Mutational analysis of a minibinder against a phage DUF5675 protein

The target is a DUF5675 domain-containing protein from unclassified Caudoviricetes.

Target sequence: MSSNPIVYLDRYPSTDQGTLGRLTLPNGVELATIELPDRDNKPRVSRILAGRYRCTKWSSKKFGNVWILHDTKGRSYILIHKGNVAGDTALGFKTHSAGCILVGLKAGLIWGQLAVTNSGSALRKCHEALDEYDEFYIQIEDF

Starting binder sequence: NPAEMFRPFVRDLQQILRDGGRDYERKKARLAKPEDLSPEEQRRLKRALGGWEKFVAEAKALMAQ

Co-folded model of the target and the binder:
């Protein structure tokens, strides 16, 4: 009947080294995520606002086949893609994200910093669960 | 020199556990009164609590290695 599943992103408390979370895919697989710290939705330095967002396939040379979130108030080009860290660069931490959601198999340590690991494997699991859908929703919840 | 106690990684994980632990207890208290909750609210709370419990186990394992 309904063809648009919901992916759940349950965030844990924000830190200067990023916001860890748990991503639940429609097939029941659970992944880890990391996003930038909460900086009041400021572009390039903050995670996006909690809420439900429509997602569709997106492709580029830099990121390959990934997904874009639509209607991200005050933000643009918010993707779900691979990467390991999302720290506050003004405090000297490293980041692979300017607002995007980075996926991994689990939380871990990279460069002495809070991270997600095995990001390529995690992205493949996203493809396995999501490629059959032209559209899905991501529900992002603050803890 | 005892000044080098913890790595920033461990400190941030411990911060997450402290902050989230308070939120966890509030969520448990809400779920203890299910008559005040819609079925969807109950499912969301159960998912959040279950995910948190798994995360705590994972975080403790990371800090113990």
């Amino acid at each position: 009947m309904s063809s648009n599943p919901i992916v759940y992103l349950d965030r844990y408390p924000s830190t200067d080294q990023g916001t860890l979370g748990r991503l639940t895919l429609p097939n029941g697989v659970e992944l880890a995520t990391i996003e930038l710290p909460d900086r009041d939705n400021k572009p390039r330095v903050s995670r996006i606002l909690a809420g439900r967002y429509r997602c569709t396939k997106w492709s580029s040379k830099k990121f390959g086949n990934v997904w874009i979130l639509h209607d991200t108030k005050g933000r643009s080009y918010i993707l779900i893609h691979k990467g390991n860290v999302a720290g506050d660069t003004a405090l000297g931490f490293k980041t692979h994200s300017a607002g995007c959601i980075l996926v991994g198999l689990k939380a871990g340590l990279i460069w002495g910093q809070l991270a997600v690991t095995n990001s390529g494997s995690a992205l493949r699991k996203c493809h396995e669960a999501l490629d059959e859908y032209d559209e899905f929703y991501i529900q992002i919840e603050d803890f | 020199n005892p000044a080098e106690m913890f790595r920033p990684f461990v400190r941030d994980l411990q911060q997450i556990l402290r902050d989230g632990g308070r939120d966890y207890e509030r969520k448990k208290a809400r779920l203890a009164k299910p008559e005040d909750l819609s079925p969807e609210e109950q499912r969301r709370l159960k998912r959040a609590l279950g995910g948190w419990e798994k995360f705590v186990a994972e975080a403790k394992a990371l800090m113990a290695q």

All structures and binding effects described here are computed, and would need to be confirmed by experiment.

The first design, R7F/Q15K/R44S/R47K, alters the binder's R44 and R47, which form salt bridges with target E141 and D10 respectively, along with R7 and Q15, which contribute little contact. Modeling suggests a large loss of affinity, and the starting sequence is kept. No reliable complex emerges. Disturbing both salt bridges is a plausible cause, although the mutations cannot be separated.

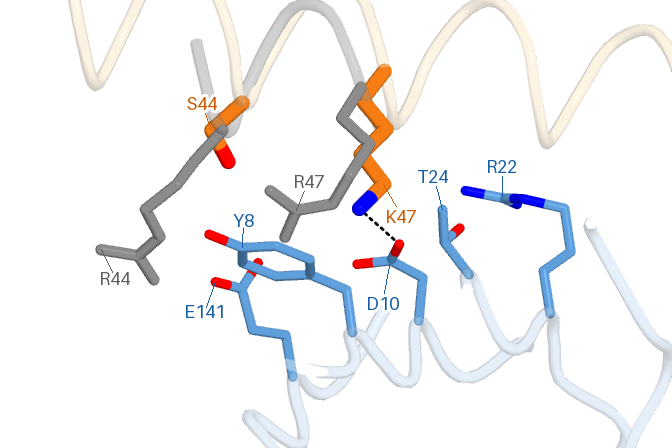
Binder mutations R47K and R44S near target Y8, D10 and E141, with old side chains in gray, new ones in orange and target residues in blue. These views use one predicted model apiece and draw its polar contacts as dashes; a bond that most other predictions lack is treated as absent in the text.

P8R replaces a proline in the binder's first helix whose backbone hydrogen-bonds to target Q17. The variant is predicted to bind better and becomes the best design so far. R8 now lies against target F93. Its long side chain probably reaches surface that proline cannot, and removing proline may also favor the helix.

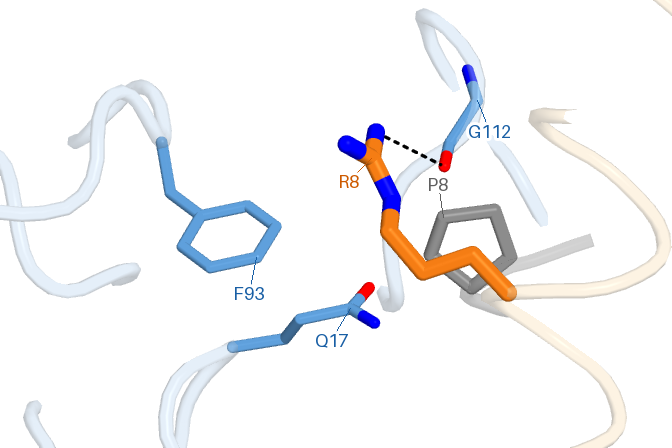
P8R with target Q17, F93 and G112.

In F9L/D12A/R44M/L62E, the binder residues replaced are F9, which rests on target G108, L109, Q113 and L114; D12, hydrogen-bonded to target Q17; R44, paired with target E141; and L62, against target A107 and G108. The combination seems to hurt predicted binding and is dropped. L9 covers less of its patch, and A12 and M44 lose their polar bonds. A new salt bridge from E62 to target K106 apparently does not compensate.

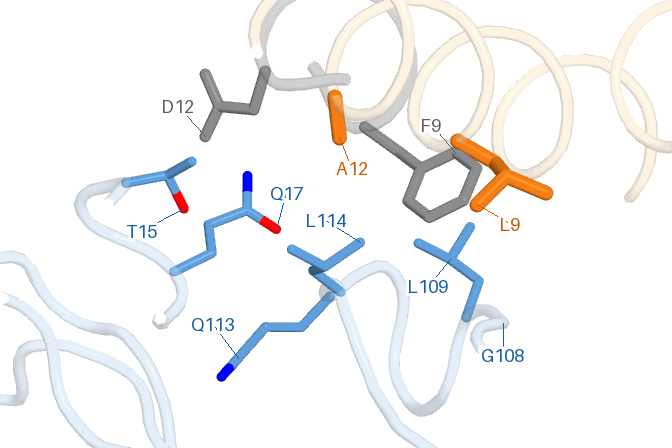
F9L and D12A with target Q17, G108, L109 and L114.

M5V/E58A changes binder M5, which touches target G112, and E58, which forms a salt bridge with target R22. In the model it behaves as a severely compromised binder and is set aside. V5 still meets the glycine, but A58 has no lasting contact. The missing charge pair is one possible explanation, though binder F9, D12 and K27 also lose contacts.

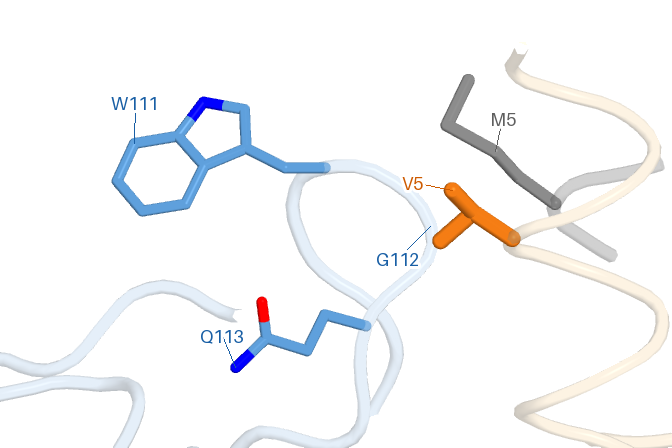
M5V beside target W111, G112 and Q113.

D12A/L13Y/R47V/E58W replaces the binder's partners for target Q17, L114, D10 and R22, in that order. The calculations indicate much lower affinity, so P8R remains the best design so far. A12 and V47 only graze the target, Y13 makes no stable contact, and W58 settles on target A107 and G108. This added packing seems a poor exchange for the polar bonds given up.

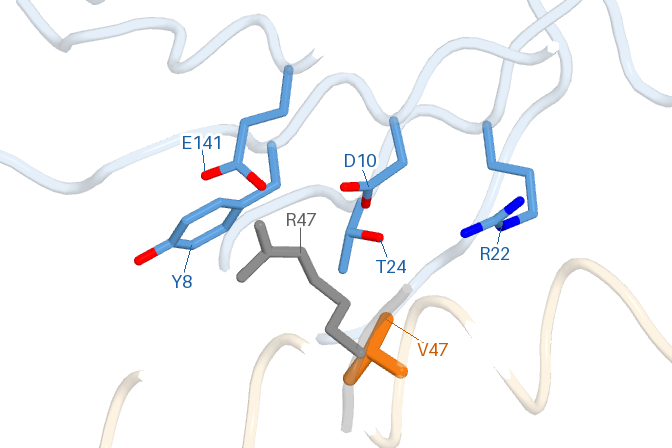
R47V with target Y8, D10 and R22.

R47K/F55L makes conservative changes to binder R47, which contacts target Y8 and D10, and F55, which lies on target Y12 and L20. The variant is predicted to bind far worse and is discarded. Its placement on the target is uncertain. Lysine may not reproduce arginine's bonding geometry, or leucine may underfill the space of the aromatic ring.

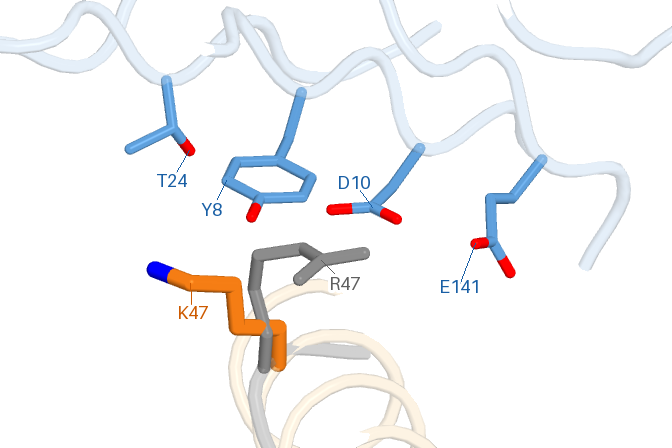
R47K, laid onto the earlier design's pose, with target Y8, D10 and E141.

R47L alone puts a hydrophobic side chain in place of the binder arginine at target Y8 and D10. It appears very damaging to modeled binding and is not retained. No dependable binding mode is found. In this background, the binder probably relies on R47 to supply a positive partner for target D10.

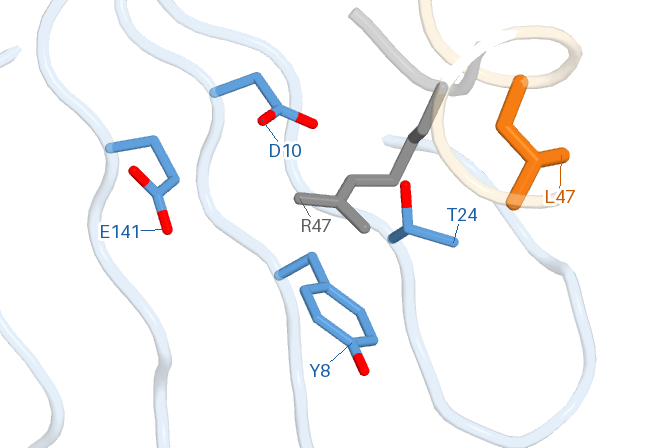
R47L with target Y8, D10, T24 and E141.

M5E/D12T revisits the binder's contact with target G112 and its hydrogen bond to target Q17. Computationally it behaves as an improved binder, and both mutations join P8R in the best design so far. E5 stays against the glycine, while T12 keeps the hydrogen bond and also packs against target T15 and L114. Threonine's hydroxyl and methyl groups may suit this mixed surface, although its effect is not isolated.

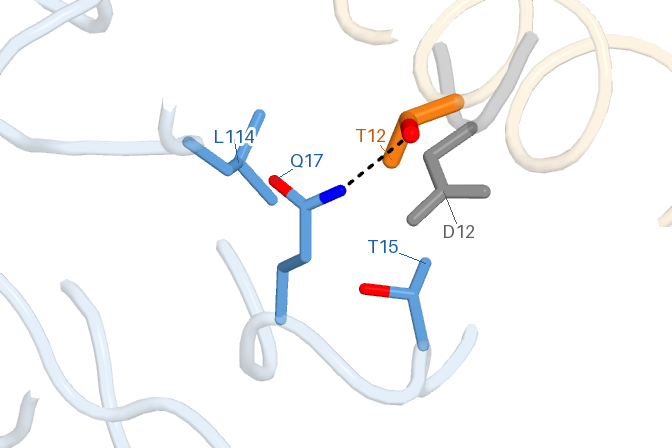
D12T with target T15, Q17 and L114.

I16F enlarges a binder side chain that sits on target P13 and T15. Modeling points to a steep fall in affinity, and isoleucine is kept. The ring additionally reaches target Y12, but binder R8, T12 and Y24 lose contacts with target G112, T15 and F143 respectively. The extra bulk probably shifts the first helix out of its preferred fit.

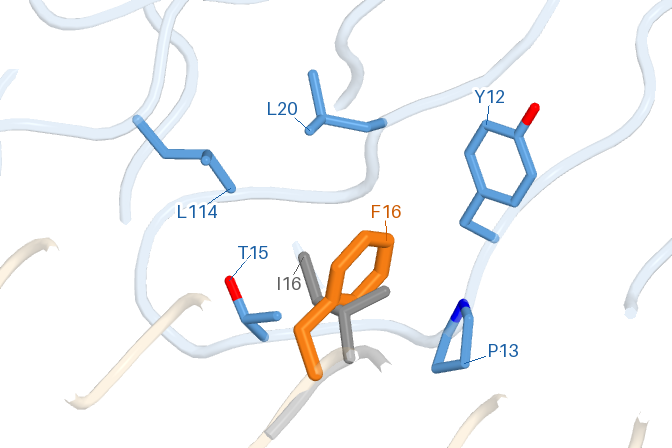
I16F with target Y12, P13 and T15.

E5N removes the charge from the binder residue beside target G112. The variant is expected to bind about as well, and E5 stays. Asparagine makes the same contact, which suggests that this position does not need a negative charge.

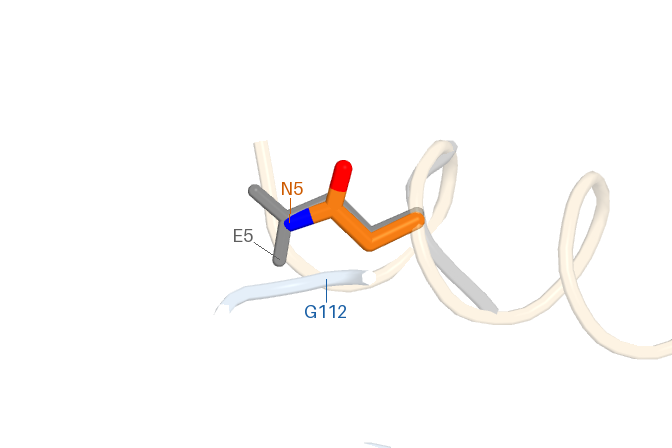
E5N beside target G112.

A48H/K54H changes binder A48, which touches target F143, and K54, which lies along target R22 and pairs with target E30. The pair seems not to matter for predicted binding and is not adopted. H48 hydrogen-bonds to target D10 and E141, and H54 to target R22. These gains may be offset by the lost salt bridge and reduced contact with target F143.

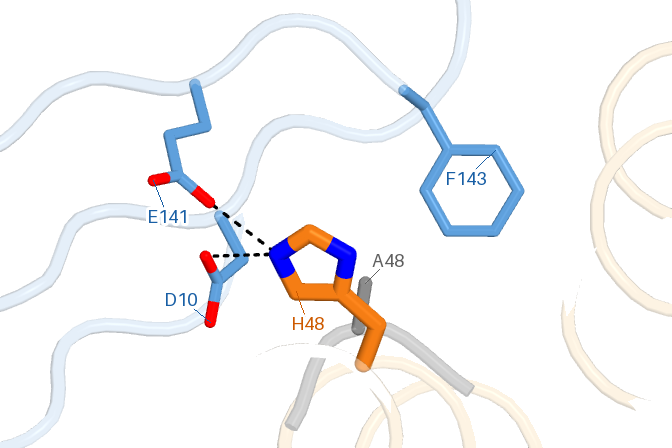
A48H with target D10, E141 and F143.

I16F/G20M/R44H/R47V combines changes to binder I16 and G20, both near target P13, with replacement of the arginines paired with target E141 and D10. It is modeled as a much poorer binder and goes no further. No trustworthy complex is obtained. I16F is already unfavorable alone, and removing both arginines probably adds to the damage.

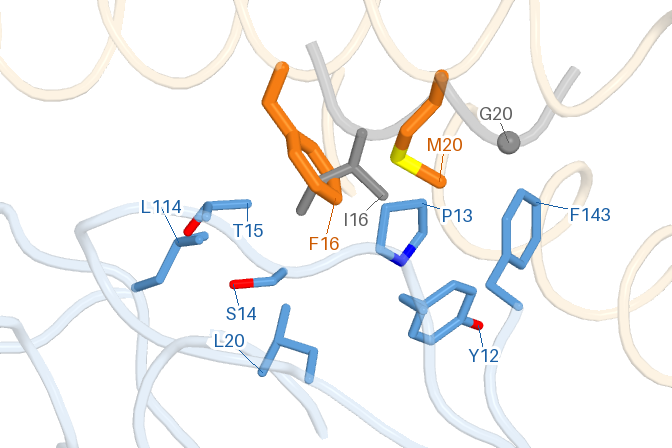
I16F and G20M with target Y12, P13, T15 and F143.

F9V shrinks the binder side chain covering target G108, L109 and L114. Modeling suggests that affinity is retained, and the best design so far is unchanged. V9 contacts target L109 and Q113, while binder F6 and L13 pick up target L109 and L114 respectively. Neighboring hydrophobic residues thus seem able to make up for the missing ring.

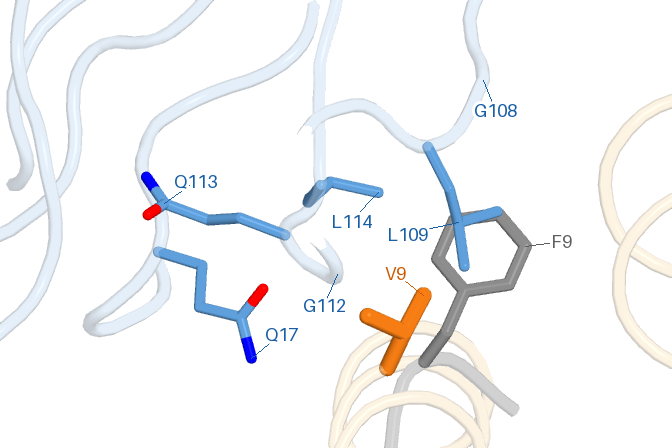
F9V with target G108, L109, Q113 and L114.

F9E/G51Q alters the same phenylalanine together with binder G51, whose backbone hydrogen-bonds to target Y12. The variant is predicted to bind far worse and is rejected. Yet E9 hydrogen-bonds to the backbone of target Q113, and Q51 adds bonds to target R22 and E30. The contacts alone do not explain the loss. Placing a charge on a hydrophobic patch, or a side chain where glycine allows close approach, could be costly.

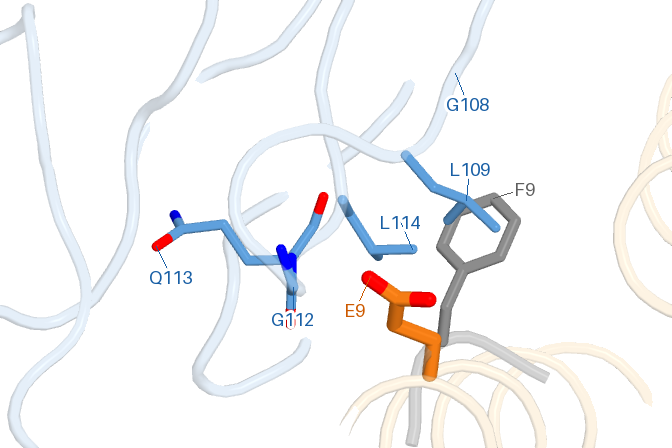
F9E with target L109, G112, Q113 and L114.

E5Y/R8V/T12H/G51E changes binder E5 and R8, both at target G112; T12, at target T15, Q17 and L114; and G51, at target Y12. The set appears to hurt computed binding badly and is not carried forward. The hydrogen bonds from positions 8, 12 and 51 disappear. E51 pairs with target R22 but also lies close to target D10, so repulsion between the acids may contribute.

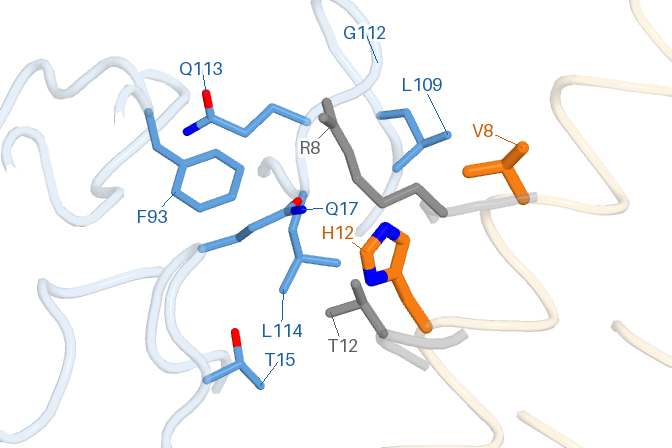
T12H and R8V with target Q17, F93, L109 and L114.

D23N/R43A/R47L/A57V changes binder D23, which touches target F143; R47, at target Y8 and D10; and R43 and A57, which make no lasting contact. It behaves as an improved binder in the model and becomes the best design so far. N23 hydrogen-bonds to the backbone of target F143, and L47 rests on target T24. Binder R44 now contacts target Y8 and pairs with D10 as well as E141. This takeover may explain why R47L is tolerated here, although no single mutation can be credited with the gain.

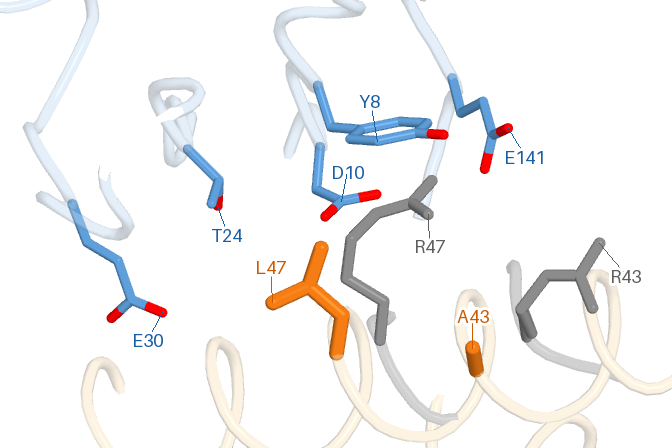
R47L and R43A with target Y8, D10, T24 and E141.

R8I/T12Q/I16K/R44G replaces binder R8, at target F93 and G112; T12, at target T15 and Q17; I16, also at target T15; and R44, paired with target D10 and E141. The calculations suggest a sharp loss of affinity, and the mutations are dropped. The binder has no well-defined placement. Leaving both acids without their arginine is a likely contributor, alongside the changes to the first helix.

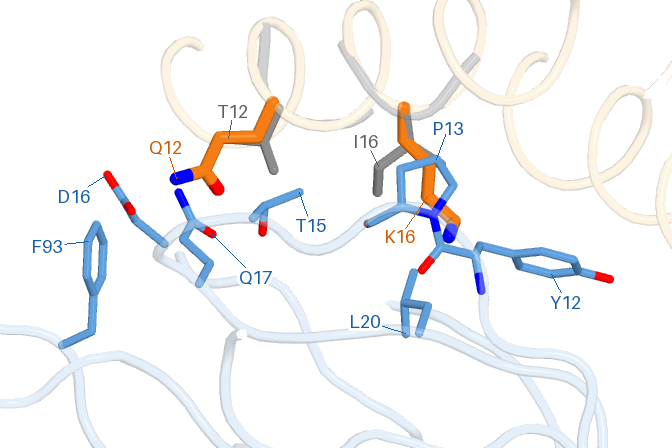
T12Q and I16K, laid onto the earlier design's pose, with target P13, T15 and Q17.

R8Y/G20K/L49V/F55I changes binder R8, at target F93 and G112; G20 and L49, which both brush target F143; and F55, on target Y12 and L20. The variant is predicted to bind much worse and is not kept. No credible complex is available to show why, though losing the aromatic packing of F55 may play a part.

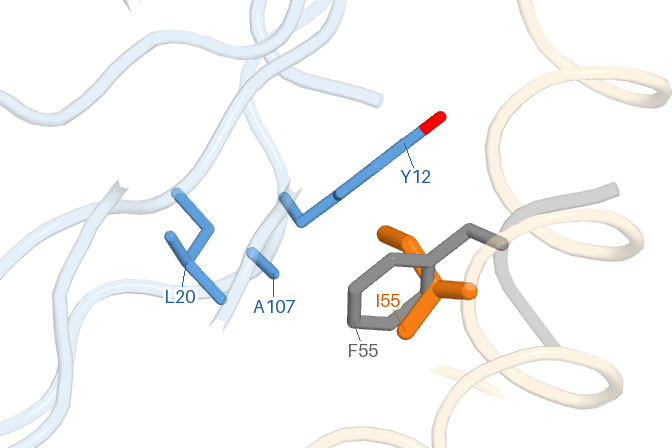
F55I, laid onto the earlier design's pose, with target Y12, L20 and A107.

The best design overall carries M5E/P8R/D12T/D23N/R43A/R47L/A57V. It is predicted to bind far better than the starting sequence, with a confidently modeled interface.

Final binder sequence: NPAEEFRRFVRTLQQILRDGGRNYERKKARLAKPEDLSPEEQARLKLALGGWEKFVVEAKALMAQ

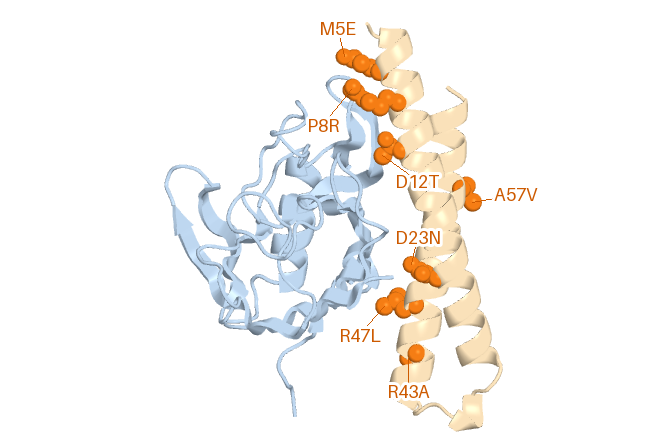
The final complex, with the target in pale blue, the binder in pale orange and side chains that differ from the start as orange spheres.

For this target, the predictions favor an arginine paired with its acidic D10 and E141, supplied by binder position 47 or, in a suitable background, by position 44 alone. Along the first helix they favor arginine at 8 for target F93 and G112, a small hydrogen-bonding residue such as threonine at 12 for target Q17, and isoleucine at 16 for target T15. Position 9 takes phenylalanine or valine against the patch around target L109, while position 5 is permissive. Binder N23, Y24, K27, A48 and W52 surround target F143, and W52 and F55 provide aromatic packing on target Y12.

The predictions argue against added bulk at binder position 16 and against leaving target D10 without a partner. More tentatively, because these changes occur only in combinations, they disfavor alanine at 12, a charge at 9, and replacement of G51, F55 or E58. New contacts alone do not ensure better predicted binding, and appear most useful when the existing fit of both helices is preserved.